Nanobody recognition of a helical surface on a DUF4406 protein

The site considered here, on a DUF4406 domain-containing protein from an unclassified Flavobacterium, poses a mixed chemical problem. Its helices display aromatic and aliphatic side chains beside acidic and amide groups, so a binder must cover nonpolar surface without stranding polar groups away from water. All structures and outcomes below are computational predictions, and none has been tested in the laboratory.

Target sequence: MKQSIYIAGKVTGLDFEEVTAKFQEAETMLLEQNWKTIVNPIKLINNPAEEWHTAMEKCLAALTNCEAIYMLPCSVDSPGAKLELQFAMDNNIDIYYELENLEVEPEIL

Starting nanobody: EVQLVESGGGLVQAGGSLRLSCAASGRTYSLGYMGWFRQAPGKERTFVARIWSVGDVTYYADSVKGRFTISRDNAKNTVYLQMNSLKPEDTAIYYCAAYDFSYDSEEYYYWGQGTQVTVSS

Structure prediction before any mutation:
């Protein structure tokens, strides 16, 4: 049953419009797959002056209320996304990866 | 910066219990998680348990699941490791560690000095 999912990916050091579009595309796809609540961190953290540790705490607080995390391919280069992944594993949150062919598959841990 | 001080180690018989404490002081507001590692003589340091600042989420090494419990007292900035059903293979120096969210890096840890736990058969 698909209730809530959190989108994880690289934000820091990238063009804001490109990042926003990338996360919005993922959000749209997850809605089409009938997820009821999609947590998009770009929309969650809308203050560019916010300190990194505060933003990370807000993101982890939102993630702890999700049943799943959706890992964008750019996550491999993101320390923030790696922390979110570790938190998800520790908290038994389901993990989905976006693959090169754009299919979502759960990872067996 | 951040200082971590362990206490509670000692000598205990197999099957016994000990409770370790790790008091954190300094700039502790950005610590994302705290935990315990251990190092037996001649062995590598290995993970034991961690507790996240968000949600009090915990995670344990397989070798200690069901026997050890990590917990936190936020008012005292202290993390505890309750060790039950101790075995001789639990003999090690136990180190407290903390991960600092202040930096965009996965590998930024503060470490305590260690406390010896010795489990006799």
């Amino acid at each position: 049953m698909k209730q809530s999912i959190y989108i994880a990916g690289k934000v820091t050091g990238l063009d804001f419009e490109e990042v926003t579009a990338k996360f919005q595309e993922a959000e749209t796809m997850l809605l089409e797959q009938n997820w009821k609540t999609i947590v998009n961190p770009i929309k969650l953290i809308n203050n560019p002056a916010e300190e990194w540790h505060t933003a990370m705490e807000k993101c982890l607080a939102a993630l702890t209320n999700c049943e799943a995390i959706y890992m964008l391919p750019c996550s491999v280069d993101s320390p923030g996304a790696k922390l979110e992944l570790q938190f998800a594993m520790d908290n038994n949150i389901d993990i989905y990866y976006e693959l090169e062919n754009l299919e979502v598959e759960p990872e067996i841990l | 910066e951040v200082q971590l001080v362990e206490s509670g180690g000692g000598l205990v018989q197999a099957g016994g219990s000990l409770r370790l404490s790790c008091a954190a002081s300094g700039r502790t507001y950005s610590l994302g998680y705290m935990g315990w590692f251990r190092q037996a003589p001649g062995k590598e340091r290995t993970f034991v348990a961690r507790i996240w600042s968000v949600g009090d989420v915990t995670y344990y090494a397989d070798s200690v699941k069901g026997r050890f419990t990590i917990s936190r007292d936020n008012a005292k900035n202290t993390v505890y490791l309750q060790m039950n059903s101790l075995k001789p293979e639990d003999t090690a120096i136990y180190y407290c560690a903390a991960y600092d969210f202040s930096y965009d890096s996965e590998e930024y840890y503060y470490w305590g000095q260690g406390t010896q736990v010795t489990v006799s058969s």

Numbering is sequential along each chain and follows no antibody scheme. In the starting design, binder Y29 and S30 of CDR1 rest against target H53. In CDR2, binder W52 lies against target L60, Q86, F87 and D90 and hydrogen-bonds to D90, which also forms a salt bridge with binder R50. In CDR3, binder F101 meets target W52, H53, M56, E57, L60 and L83. Every substitution is made in the nanobody, and each variant is built from and compared with the running best, initially this design.

1. Y99K with F101Q ranks far lower than the starting design. Binder Y99 and F101 both touch target L83, and F101 also covers the nonpolar target residues W52, M56 and L60. The variant has no reliable placement, plausibly because flexible polar side chains suit this surface less well than rings.

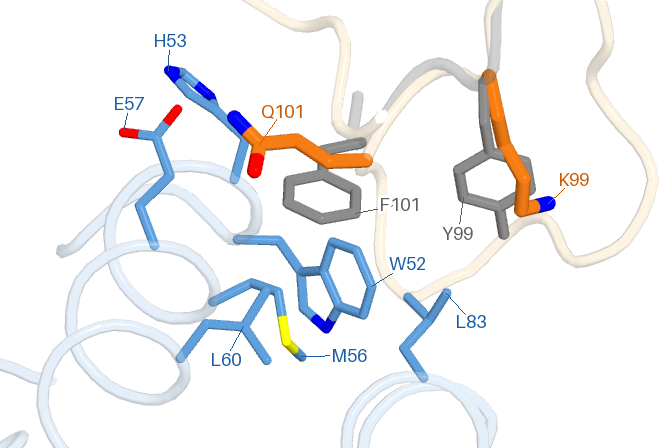
F101Q and Y99K are overlaid on the earlier pose near target W52, M56, L60 and L83, with old side chains gray, new ones orange and target residues blue. Each close-up shows one of several predicted models, with close polar atoms joined by dashes; a bond that most other predictions lack is treated as absent in the text.

2. Y59W with E106T is expected to hurt greatly. Binder Y59 rests on target D90, while binder E106 only grazes target K82. No dependable complex emerges afterwards; a bulkier ring or a lost charge attraction could be responsible.

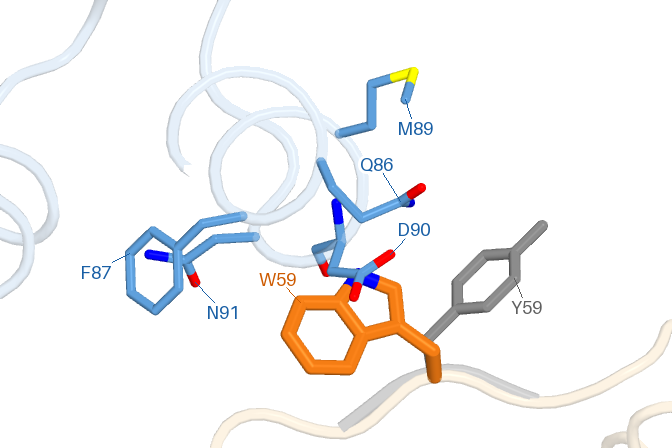
Y59W is overlaid on the earlier pose near target Q86, F87 and D90.

3. S30K with W52F ranks far lower. Binder S30 adjoins target H53, and binder W52 hydrogen-bonds to target D90. Phenylalanine lacks the indole NH that can donate such a bond, which may explain why the pose becomes uncertain, although the lysine could contribute.

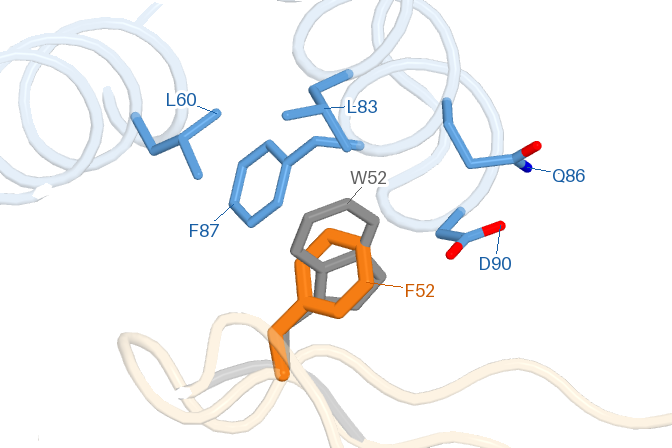
W52F is overlaid on the earlier pose near target L60, F87 and D90.

4. T58R with D104Q ranks about level, and the running best is unchanged. Binder position 58 only brushes target D90 with either side chain. Binder Q104 keeps the aspartate's contact with target W52 but loses P79, and binder V54 loses target F87. A negative charge at 104 thus seems dispensable in this setting.

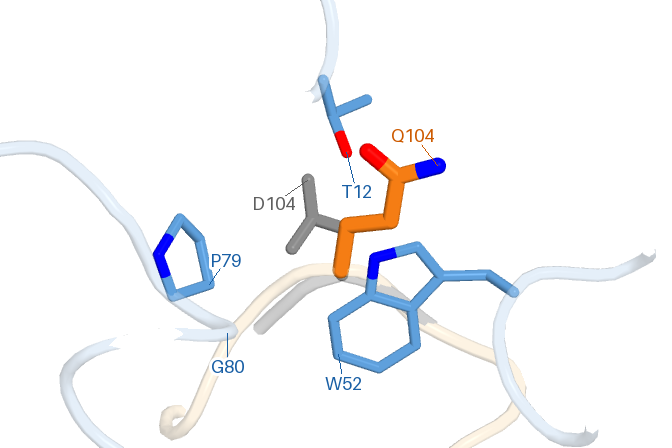
D104Q appears with target T12, W52, P79 and G80.

5. Y29G with W52L is expected to hurt badly. Glycine removes the ring lying against target H53, while leucine offers less surface to target L60 and F87 and no donor for D90. Either loss could account for the absence of a credible pose.

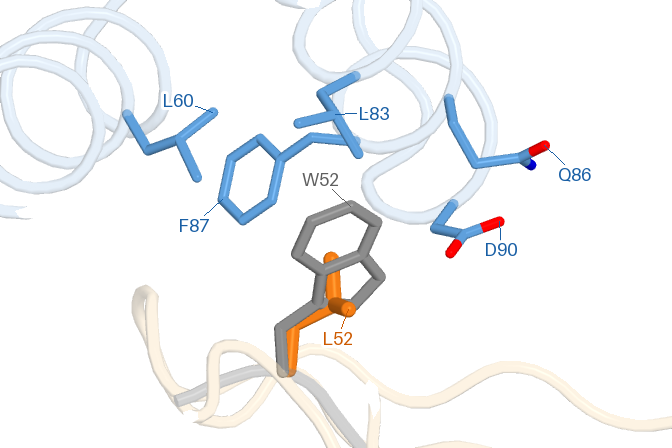
W52L is overlaid on the earlier pose beside target L60, F87 and D90.

6. Paired with D104Y, W52L ranks far lower, and the nanobody cannot be placed reliably. Besides losing the indole, it gains a large ring where binder D104 meets target W52 and P79. A similar result with different partners suggests that the binder's tryptophan matters, without isolating it.

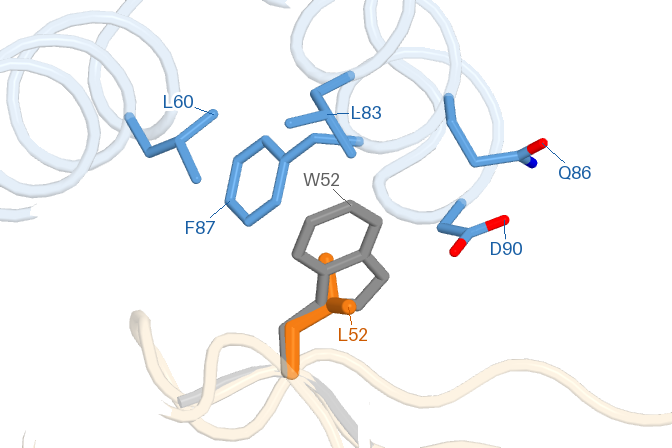
Target L60, Q86, F87 and D90 surround W52L, overlaid on the earlier pose.

7. Y29N with F101V ranks far below the running best. Both original rings touch target H53, and the variant adopts no convincing pose. Valine is nonpolar but short, so it may be unable to span target W52, M56, L60 and L83 as phenylalanine does.

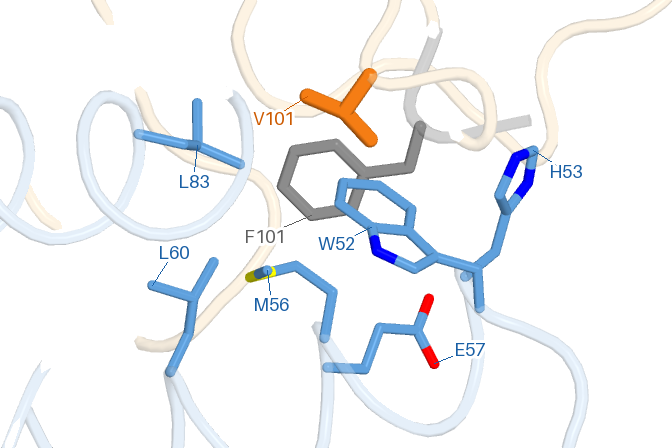
F101V is shown with target W52, H53, M56, L60 and L83.

8. Together, V57Y and D104Y are expected to hurt severely. Binder V57 sits against target F87, D90 and N91, and binder D104 against target W52 and P79. Tyrosine could crowd either location, but without a trustworthy model of the new complex this remains conjecture.

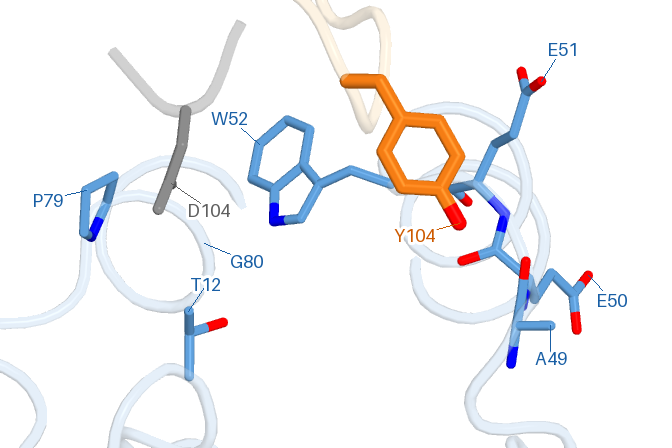
D104Y is overlaid on the earlier pose near target T12, W52 and P79.

9. T58L with Y103R ranks lower. Before and after, these binder positions merely skim target D90 and W52, respectively. Elsewhere, binder V54 loses target F87 and binder D104 loses target P79, but variant 4 tolerates similar losses, so the contacts do not explain the decline.

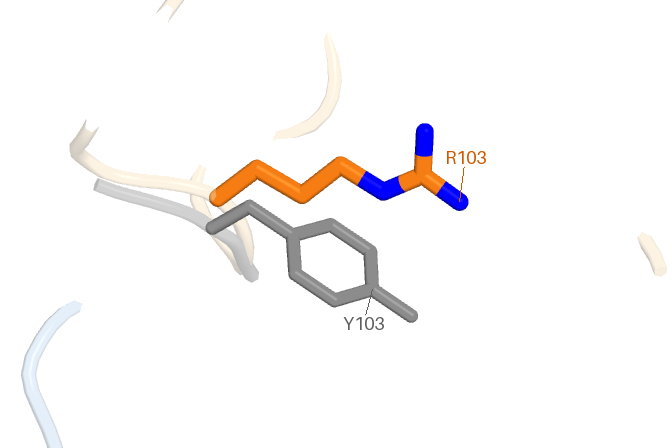
Y103R is shown with no target residue close enough to draw.

10. R50L with D104S ranks far lower and leaves the pose unresolved. Binder R50 lies along target Q86 and pairs with D90 in a salt bridge that leucine cannot make. That loss is a plausible cause, though serine at 104 may also cover target W52 and P79 poorly.

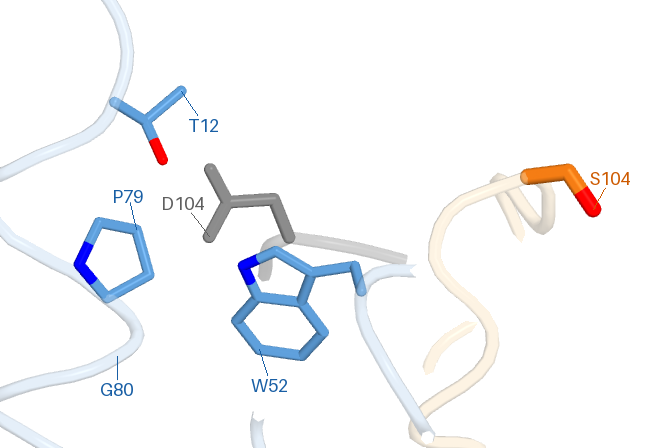
D104S is overlaid on the earlier pose beside target T12, W52, P79 and G80.

11. V57S with S102Y is expected to hurt greatly. Serine offers less nonpolar surface than valine to target F87, while the tyrosine replaces a binder residue with no lasting target contact. The model finds no firm placement, perhaps through lost packing or a distorted CDR3.

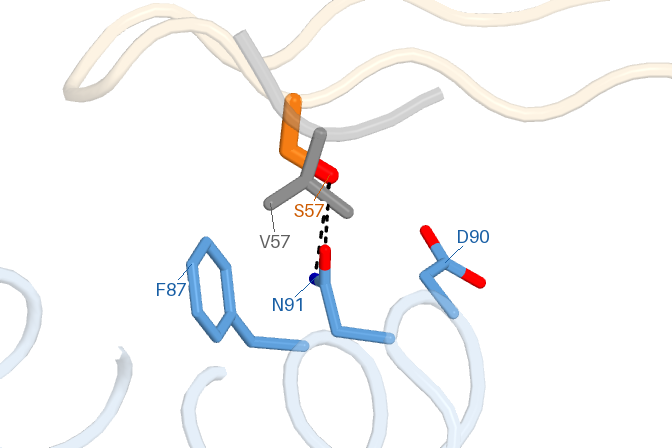
V57S appears with target F87, D90 and N91.

12. Y59A with Y109I ranks higher, and both substitutions enter the running best. Binder A59 still touches target D90, so that contact needs no ring. Binder position 109 has no persistent target contact before or after, and binder D104 loses target P79. The contacts offer no clear reason for the gain, which belongs to the pair.

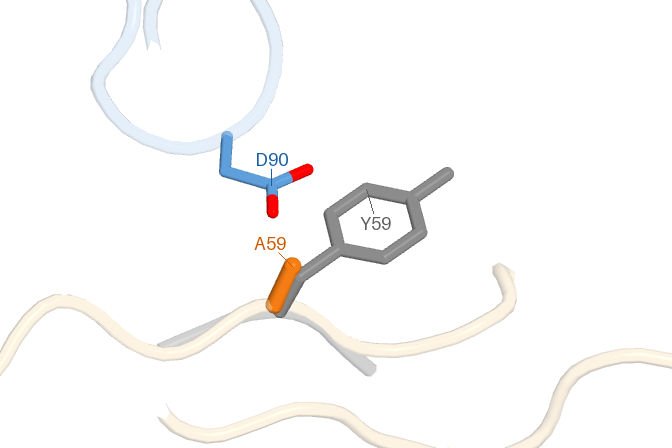
Y59A is shown beside target D90.

13. Y33V with S102Q is expected to help, and both are carried forward. Binder Y33 only grazes target L83, whereas V33 settles against target L109, a natural pairing of aliphatic groups. Binder position 102 shifts its faint contact from target H53 to W52. Binder Y103 gains target T12 and binder D104 regains target P79, while binder W52 loses its packing against target D90 but keeps the hydrogen bond. The benefit may come from this wider adjustment, and neither substitution can be credited alone.

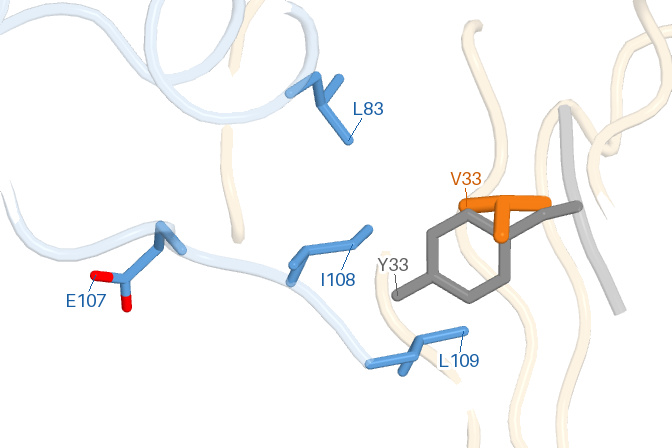
Y33V appears with target L83, E107, I108 and L109.

14. F101E with Y103F ranks far lower than the new running best. There, binder F101 covers target W52, M56, L60 and L83 and shares a backbone hydrogen bond with target H53, while binder Y103 meets target T12. No reliable pose remains. Burying a carboxylate in that nonpolar patch is probably costly, though the missing hydroxyl at 103 may also matter.

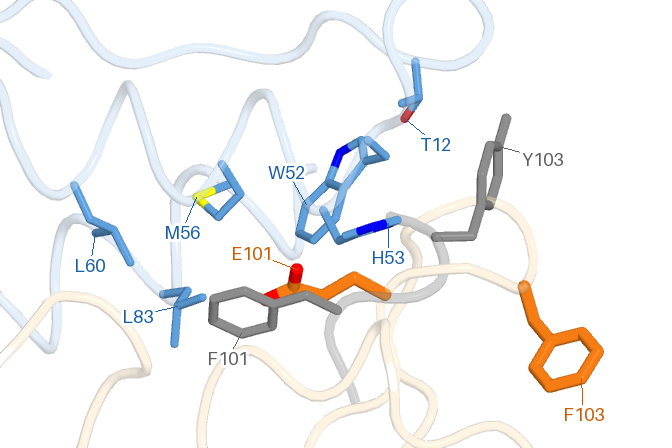
F101E and Y103F are shown with target T12, W52, H53, M56 and L83.

15. V57Q with Q102W is expected to hurt substantially. Binder Q57 keeps target F87 and N91 but loses the valine's contact with D90. Binder W102, despite its size, only brushes target W52 and H53, and binder Y103 leaves target T12. The variant seems to add bulk while loosening the fit.

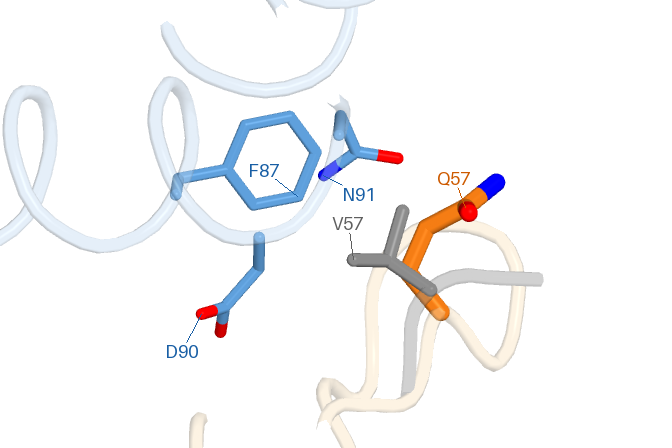
V57Q is shown beside target F87, D90 and N91.

16. Y99F with F101L ranks far lower, conservative though both substitutions are. Binder Y99 touches target L83 and L109, but F99 holds no stable contact. Binder L101 retains target W52 and L83 and reaches P79, yet gives up H53, M56, L60 and the backbone hydrogen bond. Binder Y103 and D104 also lose target T12 and P79, respectively, suggesting that CDR3 sits differently and that hydrophobicity alone is insufficient.

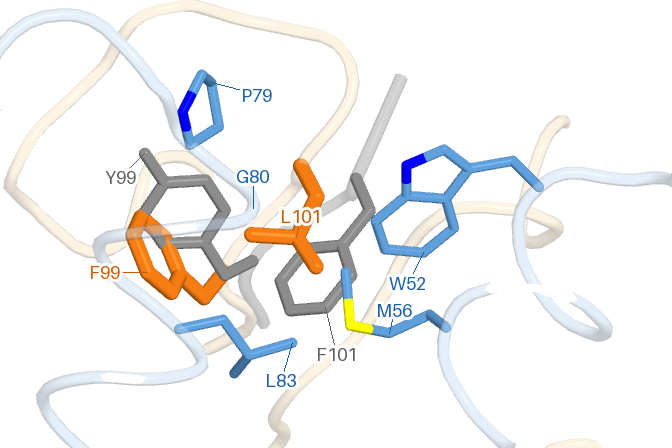
F101L and Y99F appear near target W52, P79 and L83, with the old binder overlaid on the new pose.

17. Y99G with F101G is expected to hurt severely and yields no credible complex. Glycines remove the rings covering target W52, M56, L60, L83 and L109, and probably make CDR3 more flexible as well.

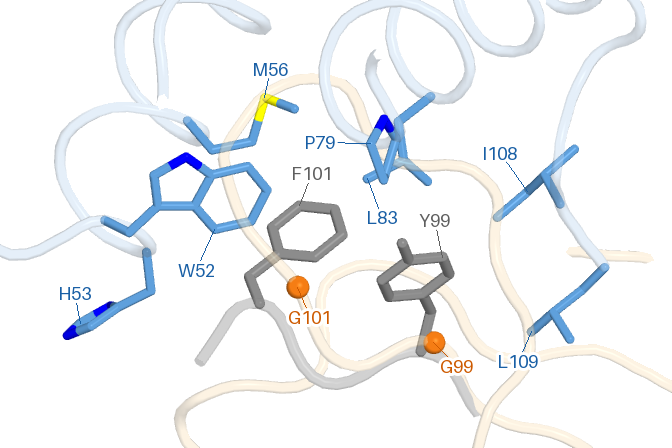
F101G and Y99G are overlaid on the earlier pose near target W52, M56, L83 and L109.

18. V33Y with W52F ranks far lower, with no dependable pose. It replaces the valine touching target L109 and removes the indole's hydrogen bond to target D90. Since earlier designs accommodate binder Y33, W52F is the likelier main cause.

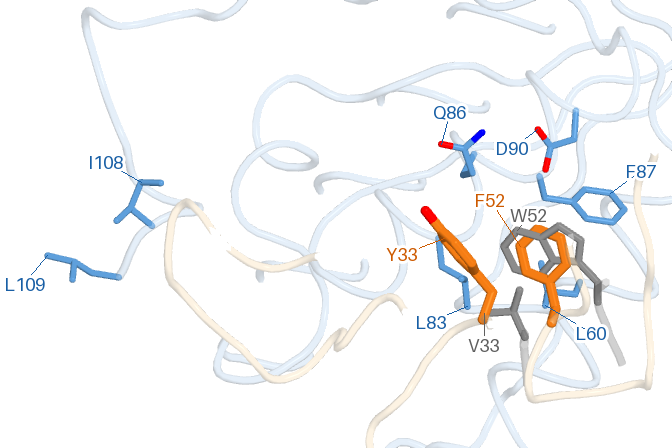
W52F and V33Y are shown with target L83, F87, D90 and L109.

19. W52F with V54F is expected to hurt greatly. Binder V54 fits against target E57, L60 and A61, where a phenyl ring may be too large, and the neighboring donor to target D90 is again missing. The placement becomes uncertain, and the two effects cannot be separated.

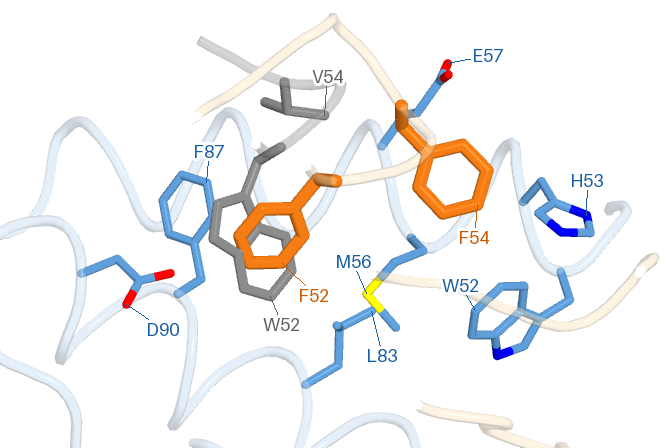
W52F and V54F appear with target M56, E57, L83, F87 and D90.

The best design overall is variant 13, which carries Y33V, Y59A, S102Q and Y109I. It ranks higher than the start, and its interface is predicted with confidence.

Final nanobody: EVQLVESGGGLVQAGGSLRLSCAASGRTYSLGVMGWFRQAPGKERTFVARIWSVGDVTAYADSVKGRFTISRDNAKNTVYLQMNSLKPEDTAIYYCAAYDFQYDSEEYIYWGQGTQVTVSS

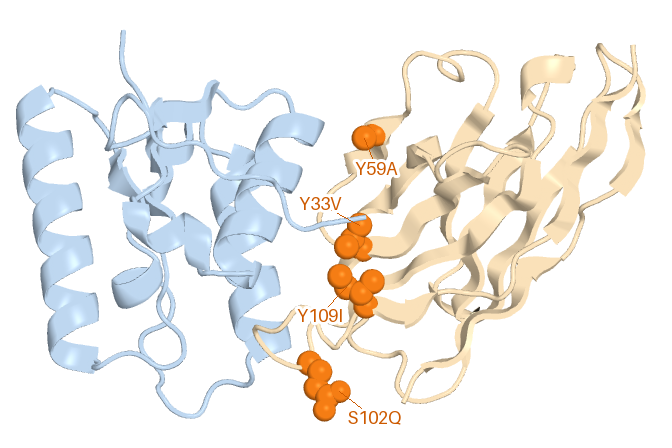
The whole final complex shows the target in pale blue and the binder in pale orange, with side chains that differ from the start as orange spheres.

The predictions favor a binder that covers this target's nonpolar helical surface with aromatic rings while satisfying target D90. Tryptophan at binder position 52 does both, supported by a salt bridge from arginine at 50. Phenylalanine at binder position 101 spans target W52, M56, L60 and L83, and tyrosine at 99 bridges target L83 and L109. Compact valines at binder positions 54 and 57 fill out the helical contact. At the margins, the favored design has alanine at 59 and valine at 33, the latter joining binder F37 and A97 around target L109, while binder D104 hydrogen-bonds to target T12 and the G80 backbone.

Because the substitutions come in pairs, these individual preferences remain inferences. Within that limit, the predictions argue against replacing binder W52 or R50, placing polar or smaller residues at 101, and exchanging the valines at 54 and 57 for bulky rings or, at 57, polar groups. Even similar-looking replacements for the central aromatic residues are expected to hurt.